User: The target is a helix-turn-helix protein from Alphaproteobacteria, possibly one domain of it: MKTTTGSDDDFETMTPERFRLWRKALGLKQKDAADRLGLKKRMIQYYEKGDRDGRPVEIPKSVRLACFAISSGIDDFNGTGTVVAGAPGQPAPADREPETAGHD

The starting binder is a nanobody: EVQLVESGGGLVQPGGSLRLSCAASGFSFSEPFVIGWVRRAPGKGEELVAYIQPKQNDTDYADSVKGRFTISADISKNTAYLQMNSLRVEDTAVYYCAKIWVEGGLLFFHWGQGTLVTVSS

The two are predicted to dock like this:
Amino acid sequence: MKTTTGSDDDFETMTPERFRLWRKALGLKQKDAADRLGLKKRMIQYYEKGDRDGRPVEIPKSVRLACFAISSGIDDFNGTGTVVAGAPGQPAPADREPETAGHD
Amino acid sequence: EVQLVESGGGLVQPGGSLRLSCAASGFSFSEPFVIGWVRRAPGKGEELVAYIQPKQNDTDYADSVKGRFTISADISKNTAYLQMNSLRVEDTAVYYCAKIWVEGGLLFFHWGQGTLVTVSS
Repeated sequence: MKTTTGSDDDFETMTPERFRLWRKALGLKQKDAADRLGLKKRMIQYYEKGDRDGRPVEIPKSVRLACFAISSGIDDFNGTGTVVAGAPGQPAPADREPETAGHD
Repeated sequence: EVQLVESGGGLVQPGGSLRLSCAASGFSFSEPFVIGWVRRAPGKGEELVAYIQPKQNDTDYADSVKGRFTISADISKNTAYLQMNSLRVEDTAVYYCAKIWVEGGLLFFHWGQGTLVTVSS
């Protein structure tokens, strides 16, 4: 049985518990998640605890959307193309520009 | 096909202990996933009480069971265990072993038929 999100009736924003589940289901340590999200490891720790020095910490919408991109296999986006998760620094095969663009 | 077979449920008095087992098969351990325990009590929703990423031995627990429940996995046997100590009446539920993984950006859950734990004097 699978669970998918698709309804606003009981939609709950990403909780600290769901953030921890997301990270661990992807096999990421906190440092790995921080690197993938472009954040400091300490920020991951705050999101997973839901608290910073006794004050509530909420996971920003930009971070929640980035988590979804990472879960979908997208490692980065430069405005026109994506980097697919895999070996660092390699071009995304699905989003390739023509190799000889100046050749037309 | 993913198969998860739970065992070890039963009747126990408050303060007692039980150990649940989950025998897993039908999926690749080369991809990331967690194995966990979801419980459903009468009149209540589902609660993910514990889970483990087996390769990293990375665990998590719901606040309601922290310090009382311990999850572990034996990769060589494709089996996860939930040690439940200091059981309370409110722990009474059907406990489902669950595989949780990400596919195409979404979290997927698969669980078996469950095992009943009854905590009663």

Where does it sit?

Model: Mainly against the target's helix from Glu17 to Leu26, the following loop, and a second helical patch around Ser71. Numbering runs sequentially along each chain, with no antibody scheme. All structures and binding effects here are computed rather than measured.

User: What does Y51Q do in the binder's CDR2?

Model: Tyr51 lies against target Leu21 and Lys24 and hydrogen-bonds to the Leu21 backbone. With glutamine, the modelled interaction gets weaker. Gln51 only grazes the helix, and binder Asp58 and Thr59 lose polar contacts with Lys24. The ring probably supplies packing that steadies its neighbours.

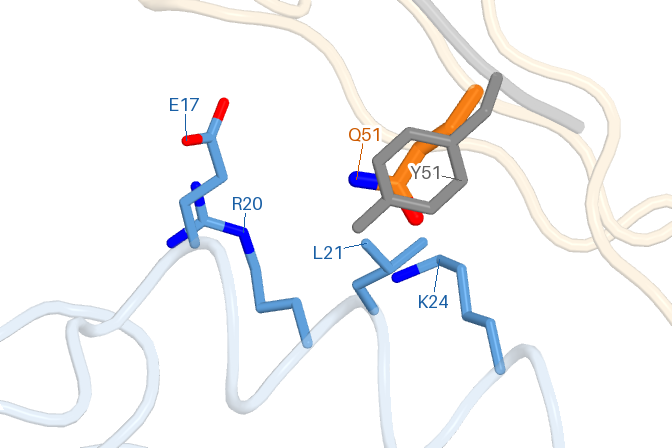
Y51Q, with the old side chain gray, the new one orange, and target Glu17, Arg20, Leu21 and Lys24 blue. Only one of the repeated predictions is pictured each time, with dashes for its possible hydrogen bonds; the text goes by what most predictions agree on, which may be fewer bonds.

User: And Y51K?

Model: Replacing the same ring with lysine comes out far behind in the prediction. No reliable binding arrangement emerges. Besides losing the ring, the binder may suffer repulsion from target Arg20 and Lys24.

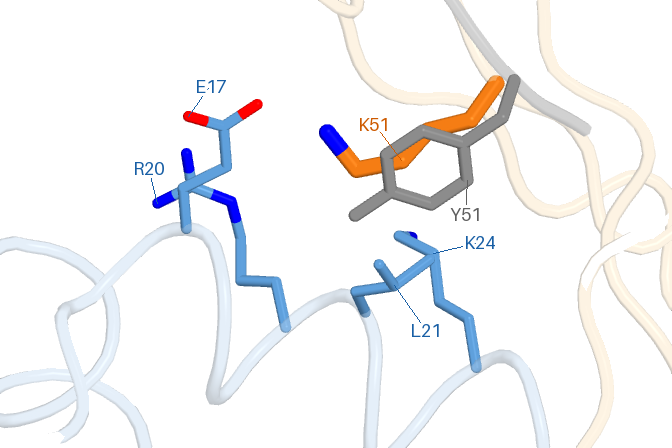
Y51K beside target Glu17, Arg20, Leu21 and Lys24.

User: What about T59D?

Model: Binder Thr59 hydrogen-bonds through its backbone to target Lys24. The prediction is essentially unchanged. Aspartate keeps that bond, which needs no particular side chain, and the starting design remains the current lead.

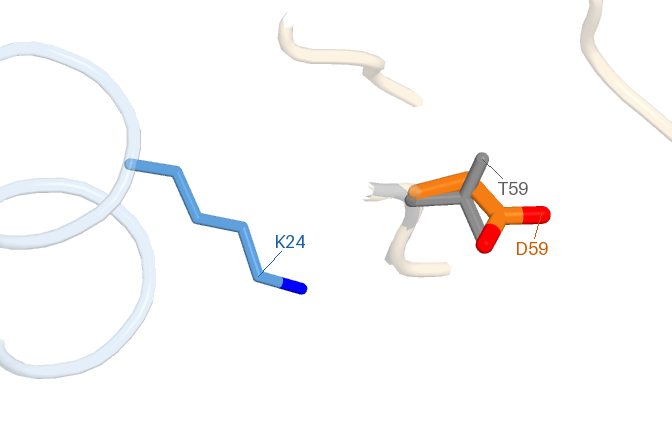
T59D near target Lys24, with the old binder laid onto the new pose.

User: How does F109Y fare in CDR3?

Model: Phe109 rests on target Thr3 and pairs backbones with Lys2. Tyrosine comes out about level in the prediction and is not kept. The pose shifts and Tyr109 meets target Ala101 instead, suggesting the original contacts are replaceable.

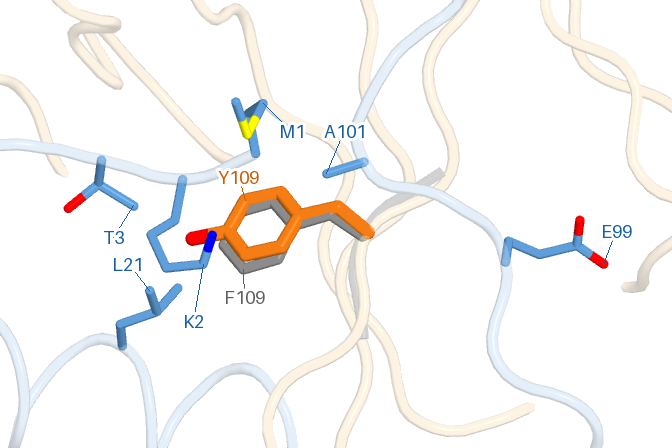
F109Y with target Lys2, Thr3, Leu21 and Ala101, the old binder overlaid on the new pose.

User: What happens with L107V?

Model: Binder Leu107 sits against target Leu21. Shortening it is predicted to impair binding. Valine makes no lasting target contact, probably because it cannot reach that hydrophobic surface.

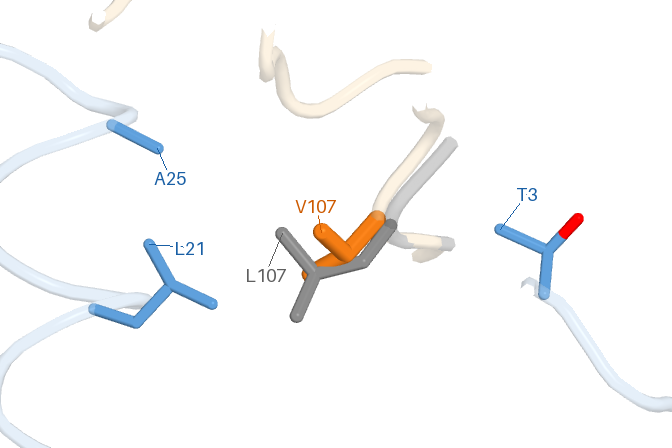
L107V near target Thr3, Leu21 and Ala25.

User: And T59V?

Model: This again changes the residue whose backbone bonds to target Lys24. The modelled interaction holds steady. The bond survives with valine too, so the side chain seems to matter little. Thr59 stays.

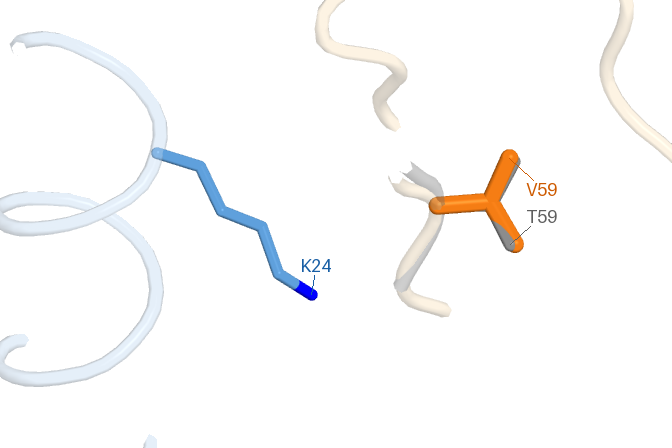
T59V beside target Lys24.

User: What does P32V do in CDR1?

Model: Pro32 contacts target Leu26. Valine comes out behind in the prediction. It still meets Leu26, and CDR3 gains contacts, but binder Tyr51 loses its hydrogen bond and Gln53 leaves target Gly27. The branched side chain may seat the loops less favorably.

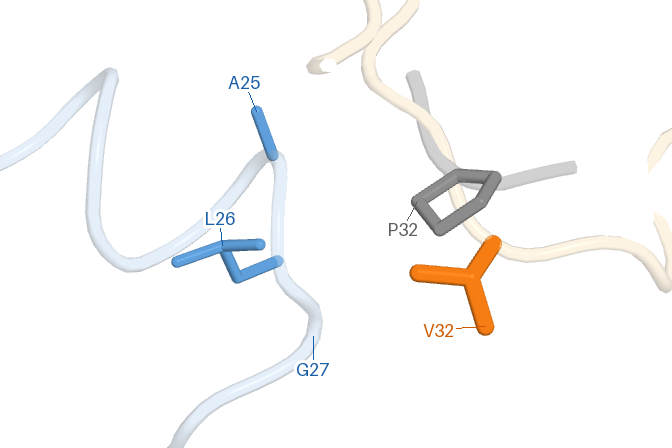
P32V with target Ala25, Leu26 and Gly27.

User: And P32N?

Model: Starting again from proline against target Leu26, the modelled interaction gets stronger, making this the current lead. Asn32 touches both Leu26 and Gly27, while binder Tyr51 switches its hydrogen bond to target Arg20. A small polar residue may suit the exposed end of the helix, though several other contacts also shift.

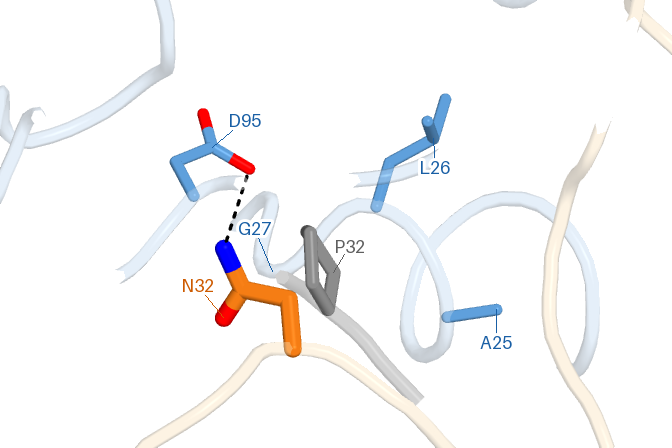
P32N with target Ala25, Leu26, Gly27 and Asp95, the old binder overlaid on the new pose.

User: What about F33M, Y51A, G104I and G105N together?

Model: Phe33 skims target Lys24 and Ala25, and Tyr51 engages Arg20, Leu21 and Lys24. Gly104 brushes target Phe68 and Ser72, while the Gly105 backbone bonds to Ser71. This trial falls far behind in the prediction, with no dependable pose. Losing the tyrosine is a plausible cause given the earlier trials, but no change is isolated.

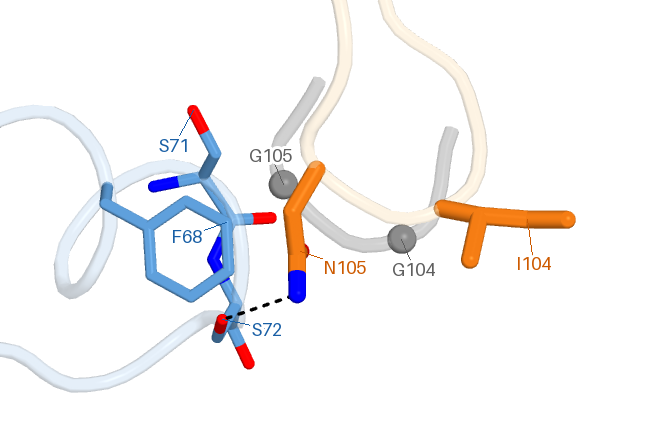
G105N and G104I near target Phe68, Ser71 and Ser72.

User: How does L106R do?

Model: In the current lead, Leu106 leans on target Phe68. Predicted binding hardly moves, so leucine stays. Arginine only brushes the ring, suggesting that this contact contributes little.

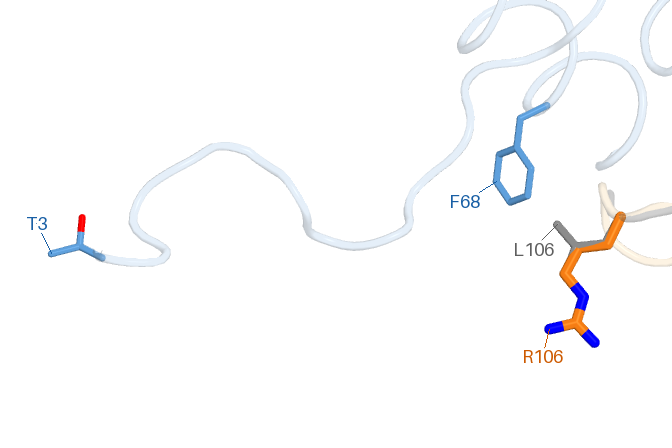
L106R with target Thr3 and Phe68.

User: And G104V?

Model: Binder Gly104 makes glancing contact with target Phe68 and Ser72. Valine is predicted to impair binding. The contacts are unchanged and do not explain this; the loop may need glycine's backbone freedom.

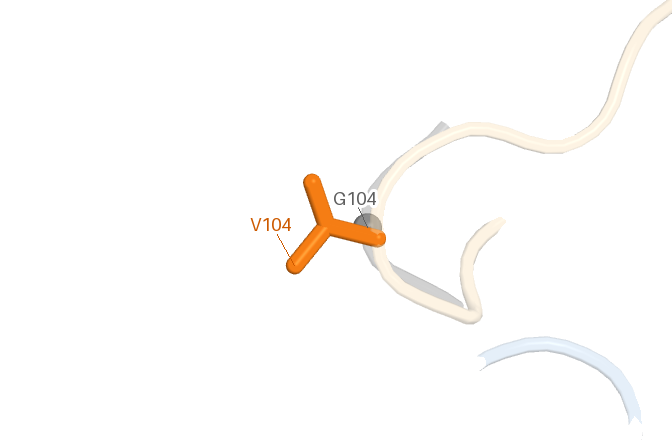
G104V, with no target residue close enough to draw.

User: What about N32D, F33D, D58E and W101V?

Model: Asn32 touches target Leu26 and Gly27, Phe33 and Trp101 graze the helix around Ala25, and Asp58 forms salt bridges with target Arg23 and Lys24. The modelled interaction gets much weaker, and no pose can be trusted. Losing aromatic support for the loops or altering the salt-bridge geometry could be responsible. Extra negative charge alone seems insufficient for this basic helix.

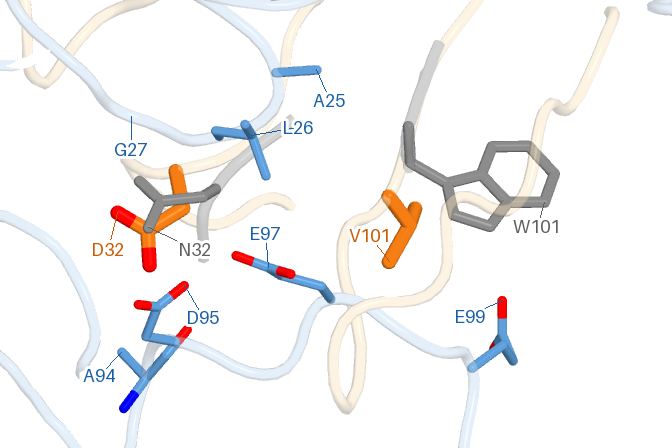
N32D and W101V laid onto the earlier pose, near target Ala25, Leu26 and Gly27.

User: What does V102I do?

Model: Val102, in CDR3, lies against target Leu26 and Ser71. Isoleucine comes out ahead in the prediction and joins the current lead. It keeps both contacts and adds target Trp22 and Ala25, so the extra carbon probably fills space between the helices.

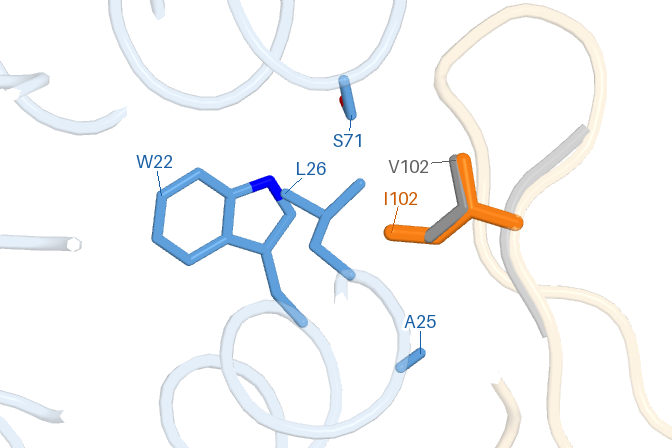
V102I among target Trp22, Ala25, Leu26 and Ser71.

User: And N32P, W101Y, E103S and F109D?

Model: Asn32 meets target Leu26, Trp101 skims Ala25, Glu103 has no stable partner, and Phe109 now rests on target Leu21. The set is predicted to impair binding greatly. Pro32 keeps Leu26, but the other three hold no target contact, and binder Gly105 loses its bond to Ser71. Placing a charge by Leu21 and undoing P32N may both contribute.

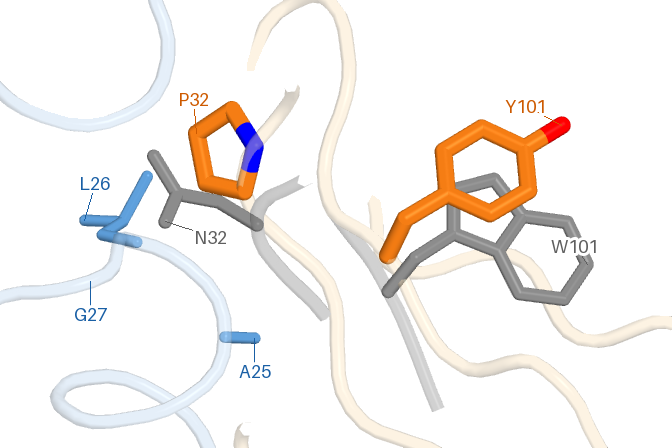
N32P and W101Y near target Ala25, Leu26 and Gly27.

User: How about F33L, K55R, L106R and F108K?

Model: Phe33 grazes target Lys24 and Ala25, Leu106 contacts Phe68, and binder Lys55 and Phe108 have no steady partners. Together the changes are predicted to improve binding, and all enter the current lead. The contacts do not explain why: these positions touch what they did before, and binder Ile102 even loses target Trp22. L106R alone was neutral earlier, and no single change can take the credit.

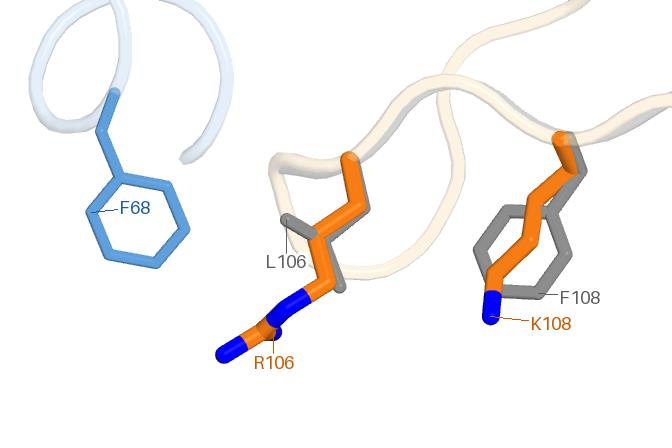
L106R and F108K with target Phe68.

User: What happens with V34Y, I100L, R106E and F109L?

Model: Val34 sits on target Lys24 and Ala25, Ile100 on Leu21, Arg106 on Phe68, and Phe109 on Met1 and Leu21. The variant lands far behind in the prediction, without a credible pose. Tyrosine may crowd the helix while the leucines reshape the packing around Leu21, but the effects cannot be separated.

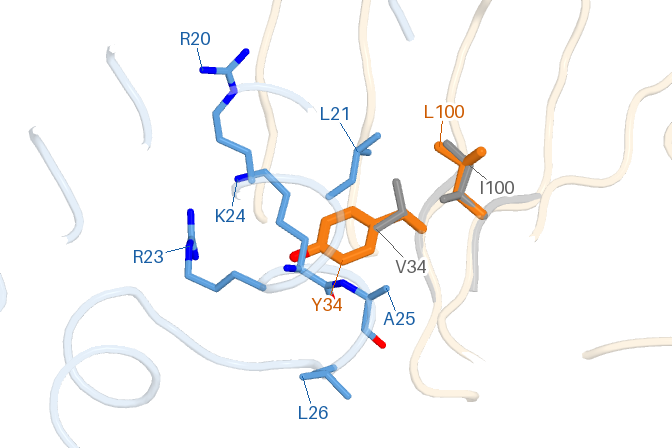
V34Y and I100L laid onto the earlier pose, near target Leu21, Lys24 and Ala25.

User: And Q56E?

Model: Binder Gln56 touches target Gly27 and hydrogen-bonds to its backbone. The modelled interaction stays about the same, so glutamine remains. Glu56 loses the bond and only skims target Gly27 and Lys29, but binder Gln53 now meets Gly27, perhaps compensating.

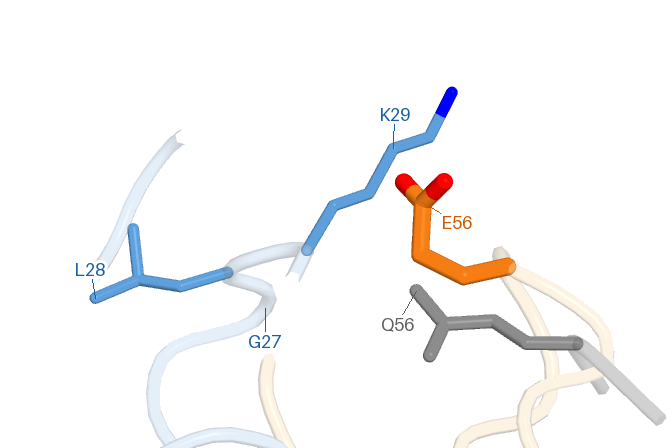
Q56E beside target Gly27, Leu28 and Lys29.

User: Which design is best overall?

Model: The one carrying P32N, F33L, K55R, V102I, L106R and F108K: EVQLVESGGGLVQPGGSLRLSCAASGFSFSENLVIGWVRRAPGKGEELVAYIQPRQNDTDYADSVKGRFTISADISKNTAYLQMNSLRVEDTAVYYCAKIWIEGGRLKFHWGQGTLVTVSS

It comes out far ahead of the start in the prediction, with a confidently modelled interface.

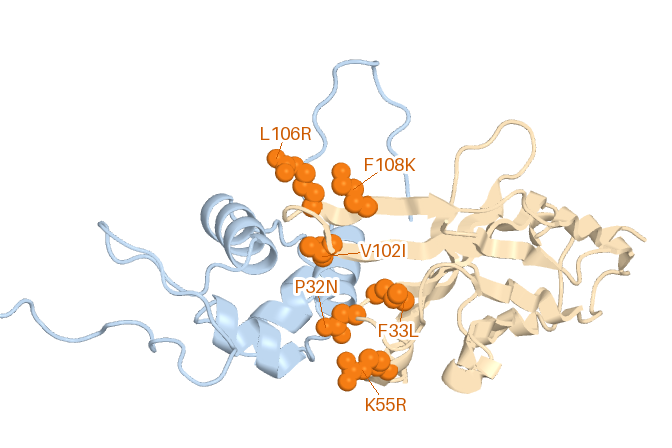
The final complex, with the target pale blue, the binder pale orange, and side chains that differ from the start as orange spheres.

User: What does this target want from a binder?

Model: The predictions favor hydrophobic cover for target Leu21, supplied by binder Leu48, Tyr51, Ile100, Leu107 and Phe109. Alongside, binder Asp58 and Asp60 pair with the target's basic Arg20, Arg23 and Lys24, though neither is tested alone. Around target Leu26, they favor asparagine at binder position 32 and isoleucine at 102, with Val34 nearby and the Gly105 backbone bonding to target Ser71.

Binder positions 56, 59 and 106 tolerate the single changes tried. The predictions argue against giving up the ring at 51, especially for a positive charge, shortening Leu107, or putting valine at 32 or 104. They also disfavor the combined changes that disturb residues holding the main helix.